# Following a nanobody through substitutions against a DUF211 protein

The target, a DUF211 domain-containing protein from Ignisphaera aggregans: MGVTKLVLDVLKTIKGPTLIDMAQKIVELPGVEHVNIKVNEVDVETLTLTITIEGTDIDFEKVRKLIESMGAVIHSVDEVTATRE

The starting binder, a nanobody (VHH): QVQLVESGGGLVQAGGSLRLSCAASGSISRLHATGWYRQAPGKQRELVAAIYSRGSTRYADSVKGRFTISRDNAKNTVYLQMNSLKPGDTAVYYCNLAQVQSGRINSYWGQGTQVTVSS

Here is the predicted structure of the unmutated complex.
């Protein structure tokens, strides 16, 4: 009964935590079981990332707030999976 | 772990042209971006032109149509062709490289090259 997968298009500044730190922090959120971060493009000041989050009953607002606290912005939610269990 | 060396600056009359070069050496990731910034006395450093990891380009409005950024991947060298130069283009020009290595985003700067445009 909830969101089980999110695929996010994220813009991150070059400052702030590493991609490793980001993945480790996101995976600690309740219900999150797996996090993948892929770099799509490098600019001189920013990165474009695809962040894939899988688990059970994932709280998008908590994910969004955490990502934004790390110097990033969610441009779009590109994929959402939900299940009734 | 990346070194950047700029060259090609100098004194030129308004309306003239210069070509700047930025040679990069060291541990350069396949996914990297390079760009040119400039700083005039008493002003903040500003982006002039950039070429992104996938090859798209971006220009400051003040240089569009006059400046062209290009990259020679075989030589790890980025160029800035500056045409129709104006006195307002006078500045120190800095090369920058940004890349991701080991999950970290790293940014490297060259020492700068002076461009002076006389009227």
């Amino acid at each position: 009964m909830g969101v089980t997968k999110l695929v996010l298009d994220v813009l991150k500044t070059i400052k702030g935590p590493t991609l490793i730190d980001m993945a480790q922090k996101i995976v600690e959120l309740p219900g999150v079981e797996h996090v993948n971060i892929k770099v799509n493009e490098v600019d001189v000041e920013t990165l474009t990332l695809t962040i894939t989050i899988e688990g059970t009953d994932i709280d998008f607002e908590k994910v969004r707030k955490l990502i934004e606290s790390m110097g990033a912005v969610i441009h779009s939610v590109d994929e959402v999976t939900a299940t009734r269990e | 772990q990346v070194q950047l060396v700029e060259s090609g600056g100098g004194l030129v009359q308004a309306g003239g042209s210069l070509r700047l070069s930025c040679a990069a050496s060291g541990s350069i990731s396949r996914l990297h971006a390079t760009g040119w910034y400039r700083q005039a006395p008493g002003k903040q450093r500003e982006l002039v032109a950039a070429i992104y990891s996938r090859g798209s380009t971006r220009y400051a409005d003040s240089v569009k149509g006059r400046f062209t950024i290009s990259r020679d991947n075989a030589k790890n060298t980025v160029y800035l062709q500056m045409n129709s130069l104006k006195p307002g283009d006078t500045a120190v020009y800095y090369c920058n490289l940004a890349q991701v290595q080991s999950g970290r985003i790293n940014s490297y700067w060259g020492q700068g090259t002076q461009v002076t445009v006389s009227s």

The site centred on target residues 40 to 45, a stretch of strand and loop where acidic Glu41, Asp43 and Glu45 alternated with hydrophobic Val42 and Val44. The binder met this stretch mainly with its CDR1 and CDR2 loops, while CDR3 reached the target's Lys12, Ile14, Leu19 and Leu47. Residues are numbered sequentially along each chain, not by an antibody scheme.

All structures and binding outcomes here were computed, and none was measured.

## Round 1: Ser53Val

In terms of predicted binding, Ser53Val in CDR2 made the binder inferior to the starting design. The serine had rested against target Val42 and formed hydrogen bonds with its backbone. Valine lacks a hydroxyl, which may have mattered, but the variant could not be placed reliably on the target. The starting design remained the running best.

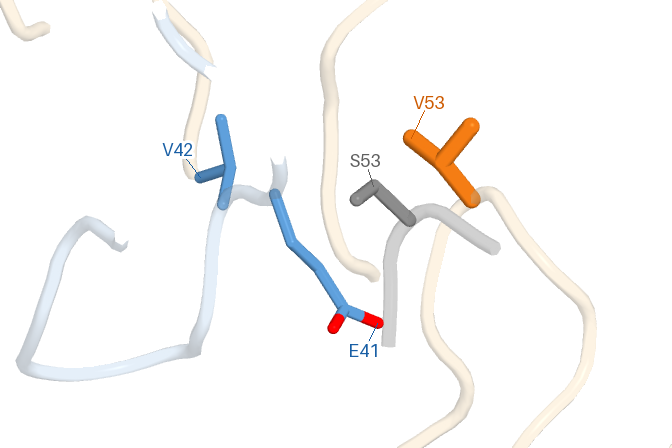
Ser53Val, with the old side chain in gray, the new one in orange, and target Glu41 and Val42 in blue. Throughout, dashed lines are the polar contacts of just the one model drawn; the text follows the consensus of the predictions, so the two can differ.

## Round 2: Thr34Val and Tyr52Asp

Given Thr34Val in CDR1 and Tyr52Asp in CDR2, the binder was predicted to hold the target far more tightly. Position 34 only grazed target Val44, before and after. Tyr52 had lain against target Glu41 and Asp43; the aspartate kept the Asp43 contact but brought a like charge near Glu41. Binder Tyr37 also left target Val44, and binder Arg54 lost its hydrogen bond to target Asn40.

These contacts did not explain the gain, and neither substitution could be credited alone. Both were carried forward.

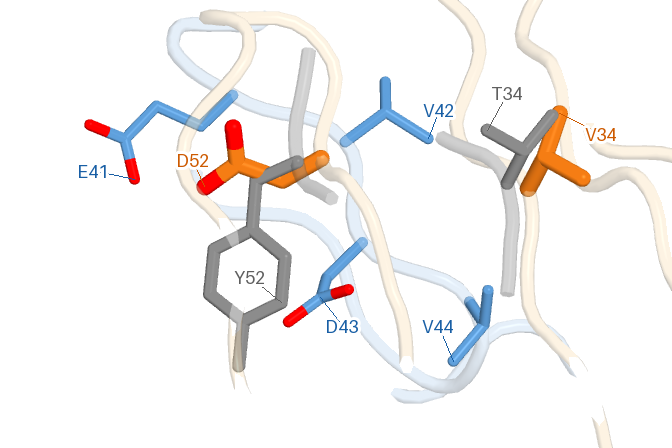
Tyr52Asp and Thr34Val beside target Glu41, Val42, Asp43 and Val44.

## Round 3: Gln99Arg

With Gln99Arg in CDR3, the binder was expected to underperform the running best. The glutamine had brushed target Val42, whereas the arginine found no lasting partner. Farther along the loop, Arg104 gained target Thr18, and Ile105 traded target Lys12 for Thr46, so the cost may have come from a shift in CDR3. Gln99 stayed.

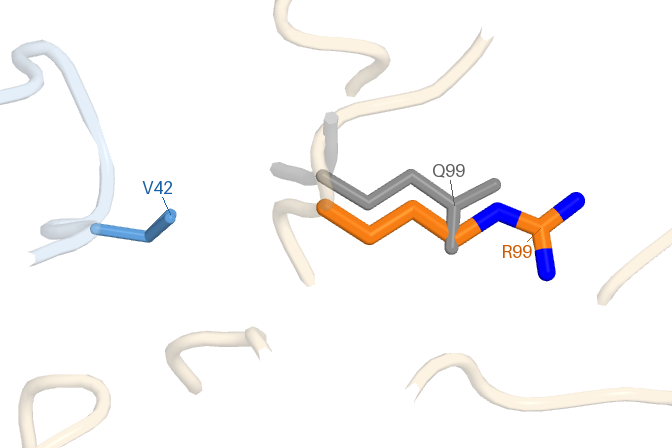
Gln99Arg with target Val42.

## Round 4: Ala33Tyr

Ala33Tyr in CDR1 left the design inferior to the running best in modelled binding. The alanine had nestled against target Val42, Asp43 and Val44. The variant docked differently, with its tyrosine against target Leu11 and His75. A space suited to a methyl group probably could not take an aromatic ring, and Ala33 was retained.

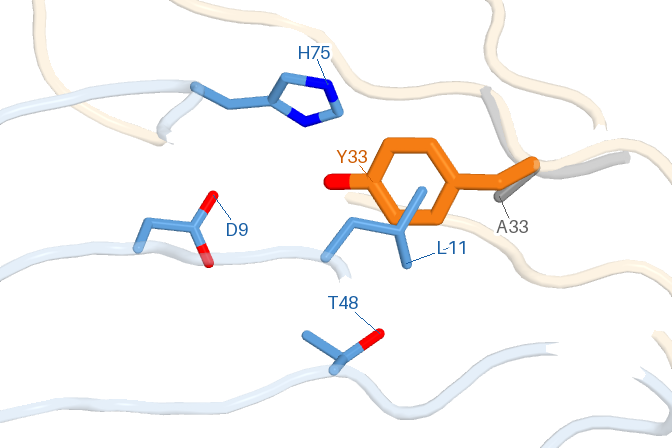
Ala33Tyr, with the old binder overlaid on the new pose, near target Asp9, Leu11, Thr48 and His75.

## Round 5: Arg54Tyr

As for Arg54Tyr in CDR2, the prediction was looser binding. The arginine had formed a salt bridge with target Glu41; the tyrosine instead hydrogen-bonded to the backbone of target Asn40. Its neighbours also let go, Asp52 of target Asp43 and Ser53 of its hydrogen bonds to target Val42. This suggested that the ring had unsettled the loop, and the substitution was dropped.

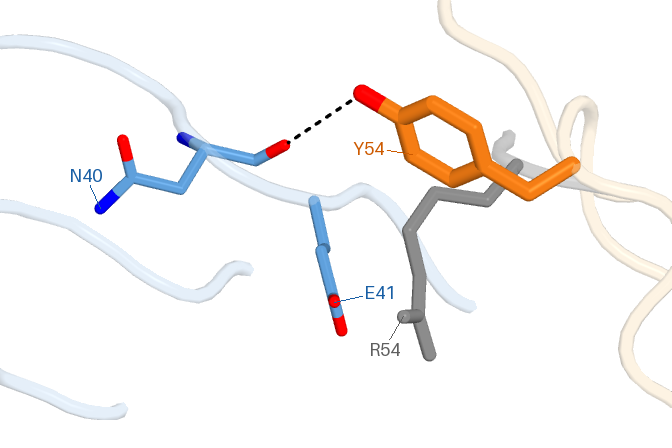
Arg54Tyr beside target Asn40 and Glu41.

## Round 6: Arg104Leu

With Arg104Leu in CDR3, the binder was predicted to outbind the running best. The arginine had scarcely reached target Thr18, while the leucine packed against it, plausibly because a nonpolar side chain suited the threonine's methyl group. Elsewhere, binder Arg58 gained a salt bridge to target Glu45, and binder Ala50 left target Val44. Leu104 joined the running best.

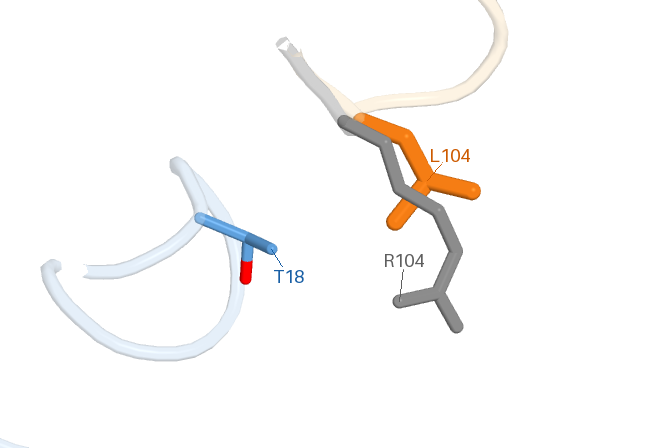
Arg104Leu beside target Thr18.

## Round 7: Arg54Ile

In computed binding, Arg54Ile put the design about on par with the running best. The isoleucine still leaned on target Glu41 but gave up the salt bridge, along with a hydrogen bond to the target Asn40 backbone that had reappeared in the running best. Positive charge therefore seemed dispensable here, provided the packing survived. With no clear gain, Arg54 stayed.

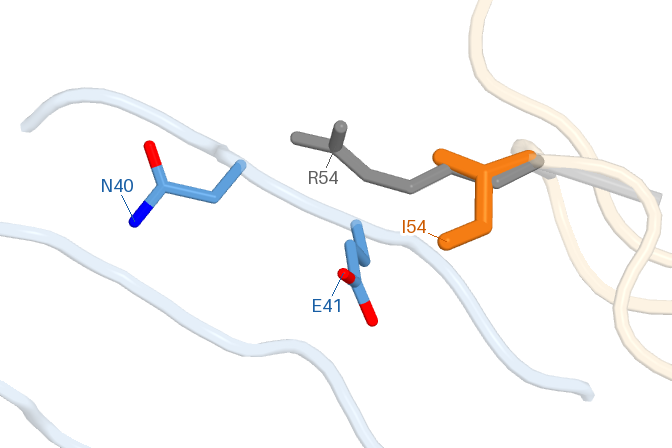
Arg54Ile near target Asn40 and Glu41.

## Round 8: Gly35Leu and Arg58His

For Gly35Leu in CDR1 with Arg58His in CDR2, the prediction was far looser binding. Gly35 had skimmed target Val44, and Arg58 had bridged to target Asp43 and Glu45. No dependable bound arrangement emerged for the variant. Leucine may have crowded the interface, or the shorter, mostly neutral histidine may have forfeited the salt bridges. Neither was kept.

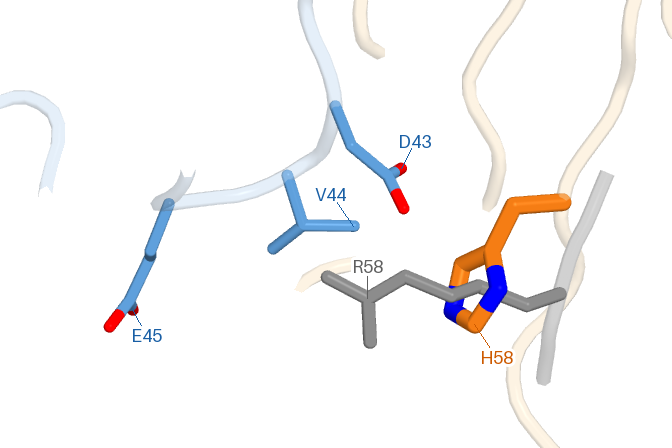
Arg58His with target Asp43, Val44 and Glu45.

## Round 9: Ser56Arg and Ala98Val

With Ser56Arg in CDR2 and Ala98Val in CDR3, the binder was expected to outbind the running best. Ser56 had lacked a stable target contact, whereas the arginine formed a salt bridge with target Glu41. Val98 kept the alanine's contacts with target Ile14 and Val44 and added Val42. Meanwhile, binder Val100 left target Val42, and binder Tyr37 lost its hydrogen bond to target Glu45.

Either the added charge pairing or the fuller hydrophobic packing could have helped. Both substitutions were carried forward.

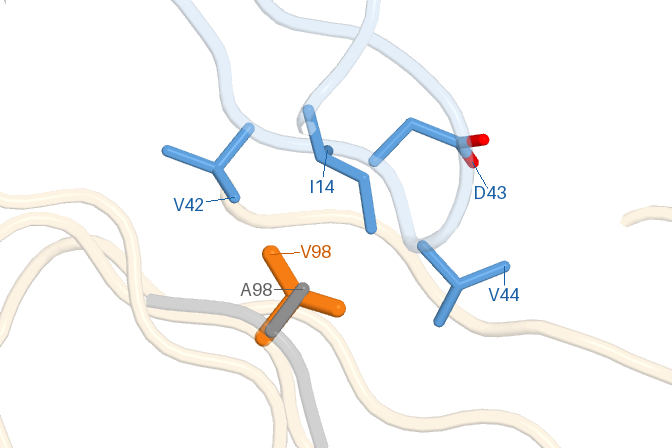
Ala98Val among target Ile14, Val42, Asp43 and Val44.

## Round 10: Arg54Thr

Arg54Thr left predicted binding roughly level with the running best. Like isoleucine earlier, threonine kept contact with target Glu41 without a salt bridge. Of the three replacements tried here, only tyrosine had lost that contact and fared worse, which suggested that fit mattered more than charge. The running best was unchanged.

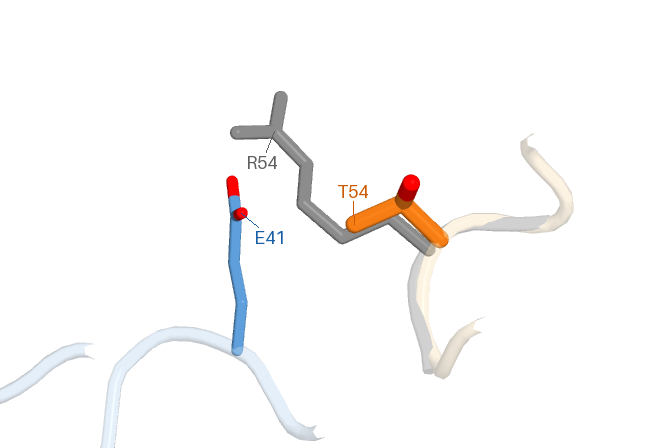
Arg54Thr beside target Glu41.

## Round 11: Ala33Asn and Gly103Trp

Given Ala33Asn in CDR1 and Gly103Trp in CDR3, the binder was modelled as binding far more loosely. Ala33 had fitted against target residues 42 to 44, and Gly103 had shared a backbone hydrogen bond with target Leu19. The variant's position on the target was uncertain. Extra bulk at either close approach could have been responsible, and both substitutions were discarded.

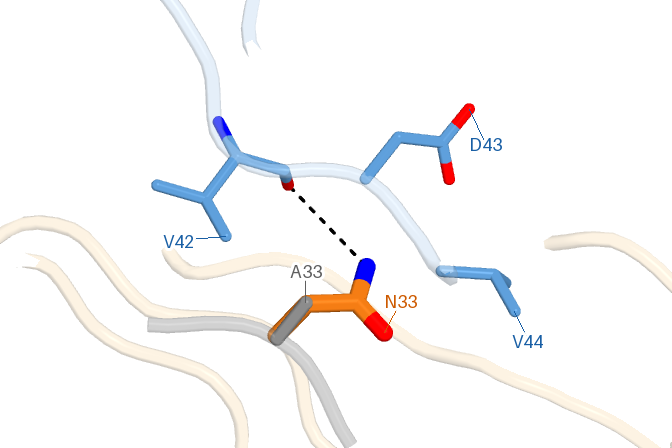
Ala33Asn with target Val42, Asp43 and Val44.

## Round 12: Val100Tyr and Ile105Phe

With Val100Tyr and Ile105Phe in CDR3, the binder was predicted to fall far short of the running best. Position 100 kept target Val39 but exchanged Leu47 for Leu19, while position 105 kept target Ile14 and Leu47 but lost Lys12. Among other changes, binder Gly103 lost its backbone bond to target Leu19, and binder Arg58 its bridge to target Glu45. One or both rings may have displaced CDR3, and neither was kept.

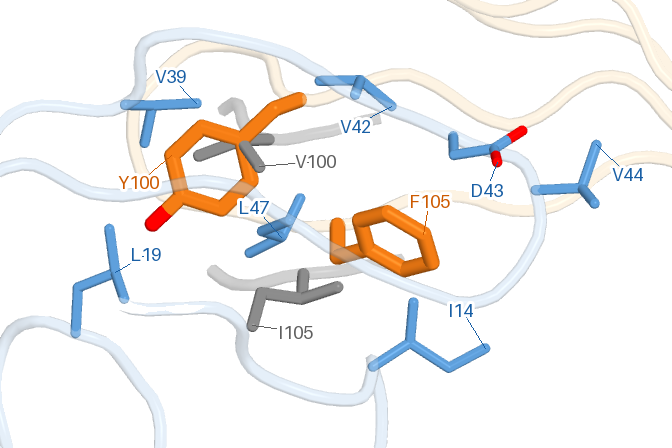
Ile105Phe and Val100Tyr among target residues including Ile14, Leu19, Val39 and Leu47.

## Round 13: Asp52Asn and Gly103Arg

In terms of expected binding, Asp52Asn with Gly103Arg made the design inferior to the running best. Asn52 stayed against target Asp43 and removed the like charge near Glu41. Arg103 reached target Ile20 but lacked the glycine's backbone bond to Leu19, and binder Leu104 and Ile105 lost target Thr18 and Lys12, respectively. Disruption of CDR3 was a plausible cause, though the two effects could not be separated. The pair was dropped.

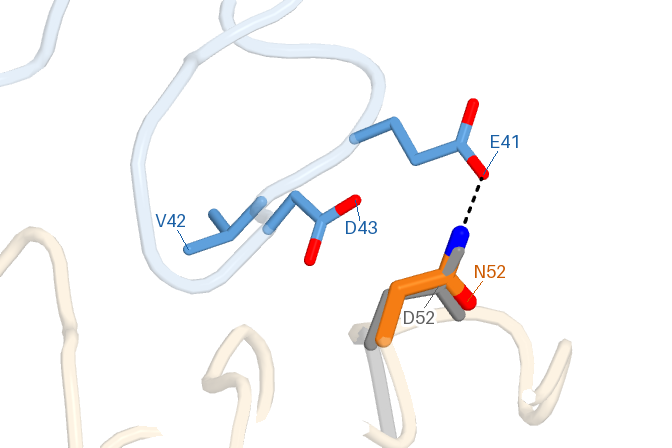
Asp52Asn beside target Glu41, Val42 and Asp43.

## Round 14: Val34Met and Ile105Pro

For Val34Met with Ile105Pro, the computed result was looser binding. Position 34 still made only glancing contact with target Val44. Proline kept target Leu47 but gave up the isoleucine's contacts with Lys12 and Ile14. In CDR2, Asp52 left target Asp43, and Ser53 lost its backbone pairing with target Val42. Losses in either loop could have contributed, and the running best stood.

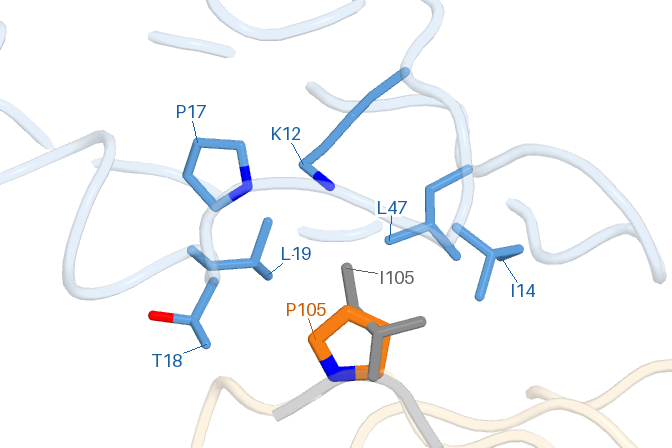
Ile105Pro with target Lys12, Ile14, Pro17, Thr18, Leu19 and Leu47.

## Round 15: Val34Ile and Ser107Leu

With Val34Ile and Ser107Leu in place, the binder was predicted to underperform the running best. In CDR3, Leu107 packed against target Ile14, which the serine had only brushed, while Ile34 remained marginal to target Val44. However, binder Asp52 lost target Asp43, and binder Ser53 lost both hydrogen bonds to target Val42. Both rounds that enlarged Val34 thus cost CDR2 contacts, hinting at an indirect effect, though neither isolated it. The pair was set aside.

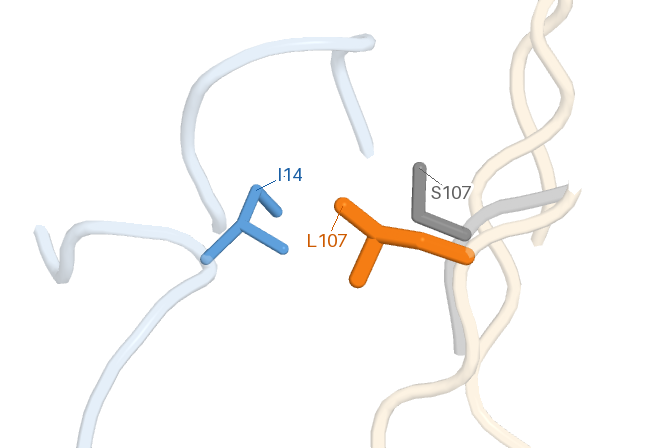
Ser107Leu beside target Ile14.

## Round 16: Ile105Ser

Ile105Ser made the binder inferior to the running best in modelled binding. The serine formed a hydrogen bond to the backbone of target Ile14 but surrendered packing against target Lys12, Ile14 and Leu47. The polar bond apparently could not replace that nonpolar surface, and Ile105 stayed.

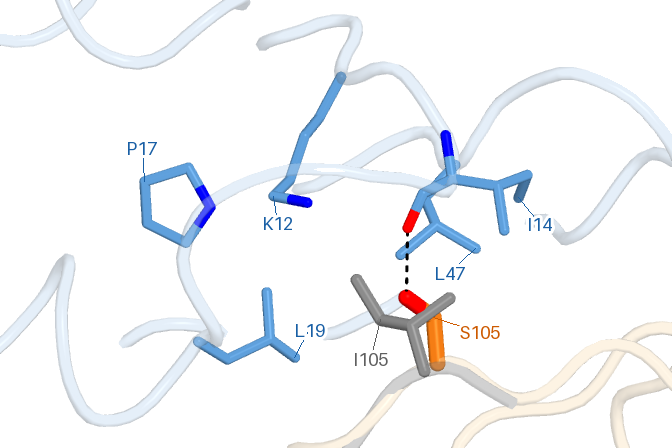
Ile105Ser with target Lys12, Ile14, Pro17, Leu19 and Leu47.

## The final design

The overall best came from round 9 and carried Thr34Val, Tyr52Asp, Ser56Arg, Ala98Val and Arg104Leu. It was predicted to bind far better than the start, with a confidently modelled interface.

Its sequence: QVQLVESGGGLVQAGGSLRLSCAASGSISRLHAVGWYRQAPGKQRELVAAIDSRGRTRYADSVKGRFTISRDNAKNTVYLQMNSLKPGDTAVYYCNLVQVQSGLINSYWGQGTQVTVSS

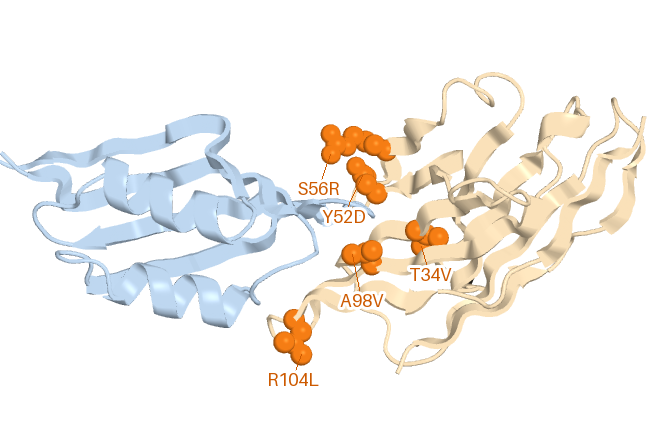
The final complex, with the target in pale blue, the binder in pale orange, and side chains that differ from the start as orange spheres.

## What this target wants from a binder

Along the target's acidic stretch, the predictions favored a close fit flanked by positive charge. Small binder Ala33 sat against target residues 42 to 44, and binder Ser53 hydrogen-bonded to the target Val42 backbone. Binder Arg56 paired with target Glu41, and binder Arg58 with target Asp43 and Glu45. Charge was not the whole story: binder position 54 tolerated isoleucine or threonine, and the largest gain came with binder Val34 and acidic Asp52 together, for reasons that remained unclear.

In CDR3, the predictions favored medium-sized aliphatic side chains: Val98 against target Ile14, Val42 and Val44; Val100 against target Val39 and Leu47; Leu104 against target Thr18; and Ile105 against target Lys12, Ile14 and Leu47. Binder Gly103 supplied a backbone bond to target Leu19.

The predictions argued against binder Tyr33, Val53, Tyr54, Arg99 and Ser105, each tried alone. Paired substitutions gave less certain warnings against enlarging binder Val34, Gly35, Val100 or Gly103, or replacing Arg58. Overall, they favored adding contacts only where the backbone hydrogen bonds to target Val42 and Leu19 survived.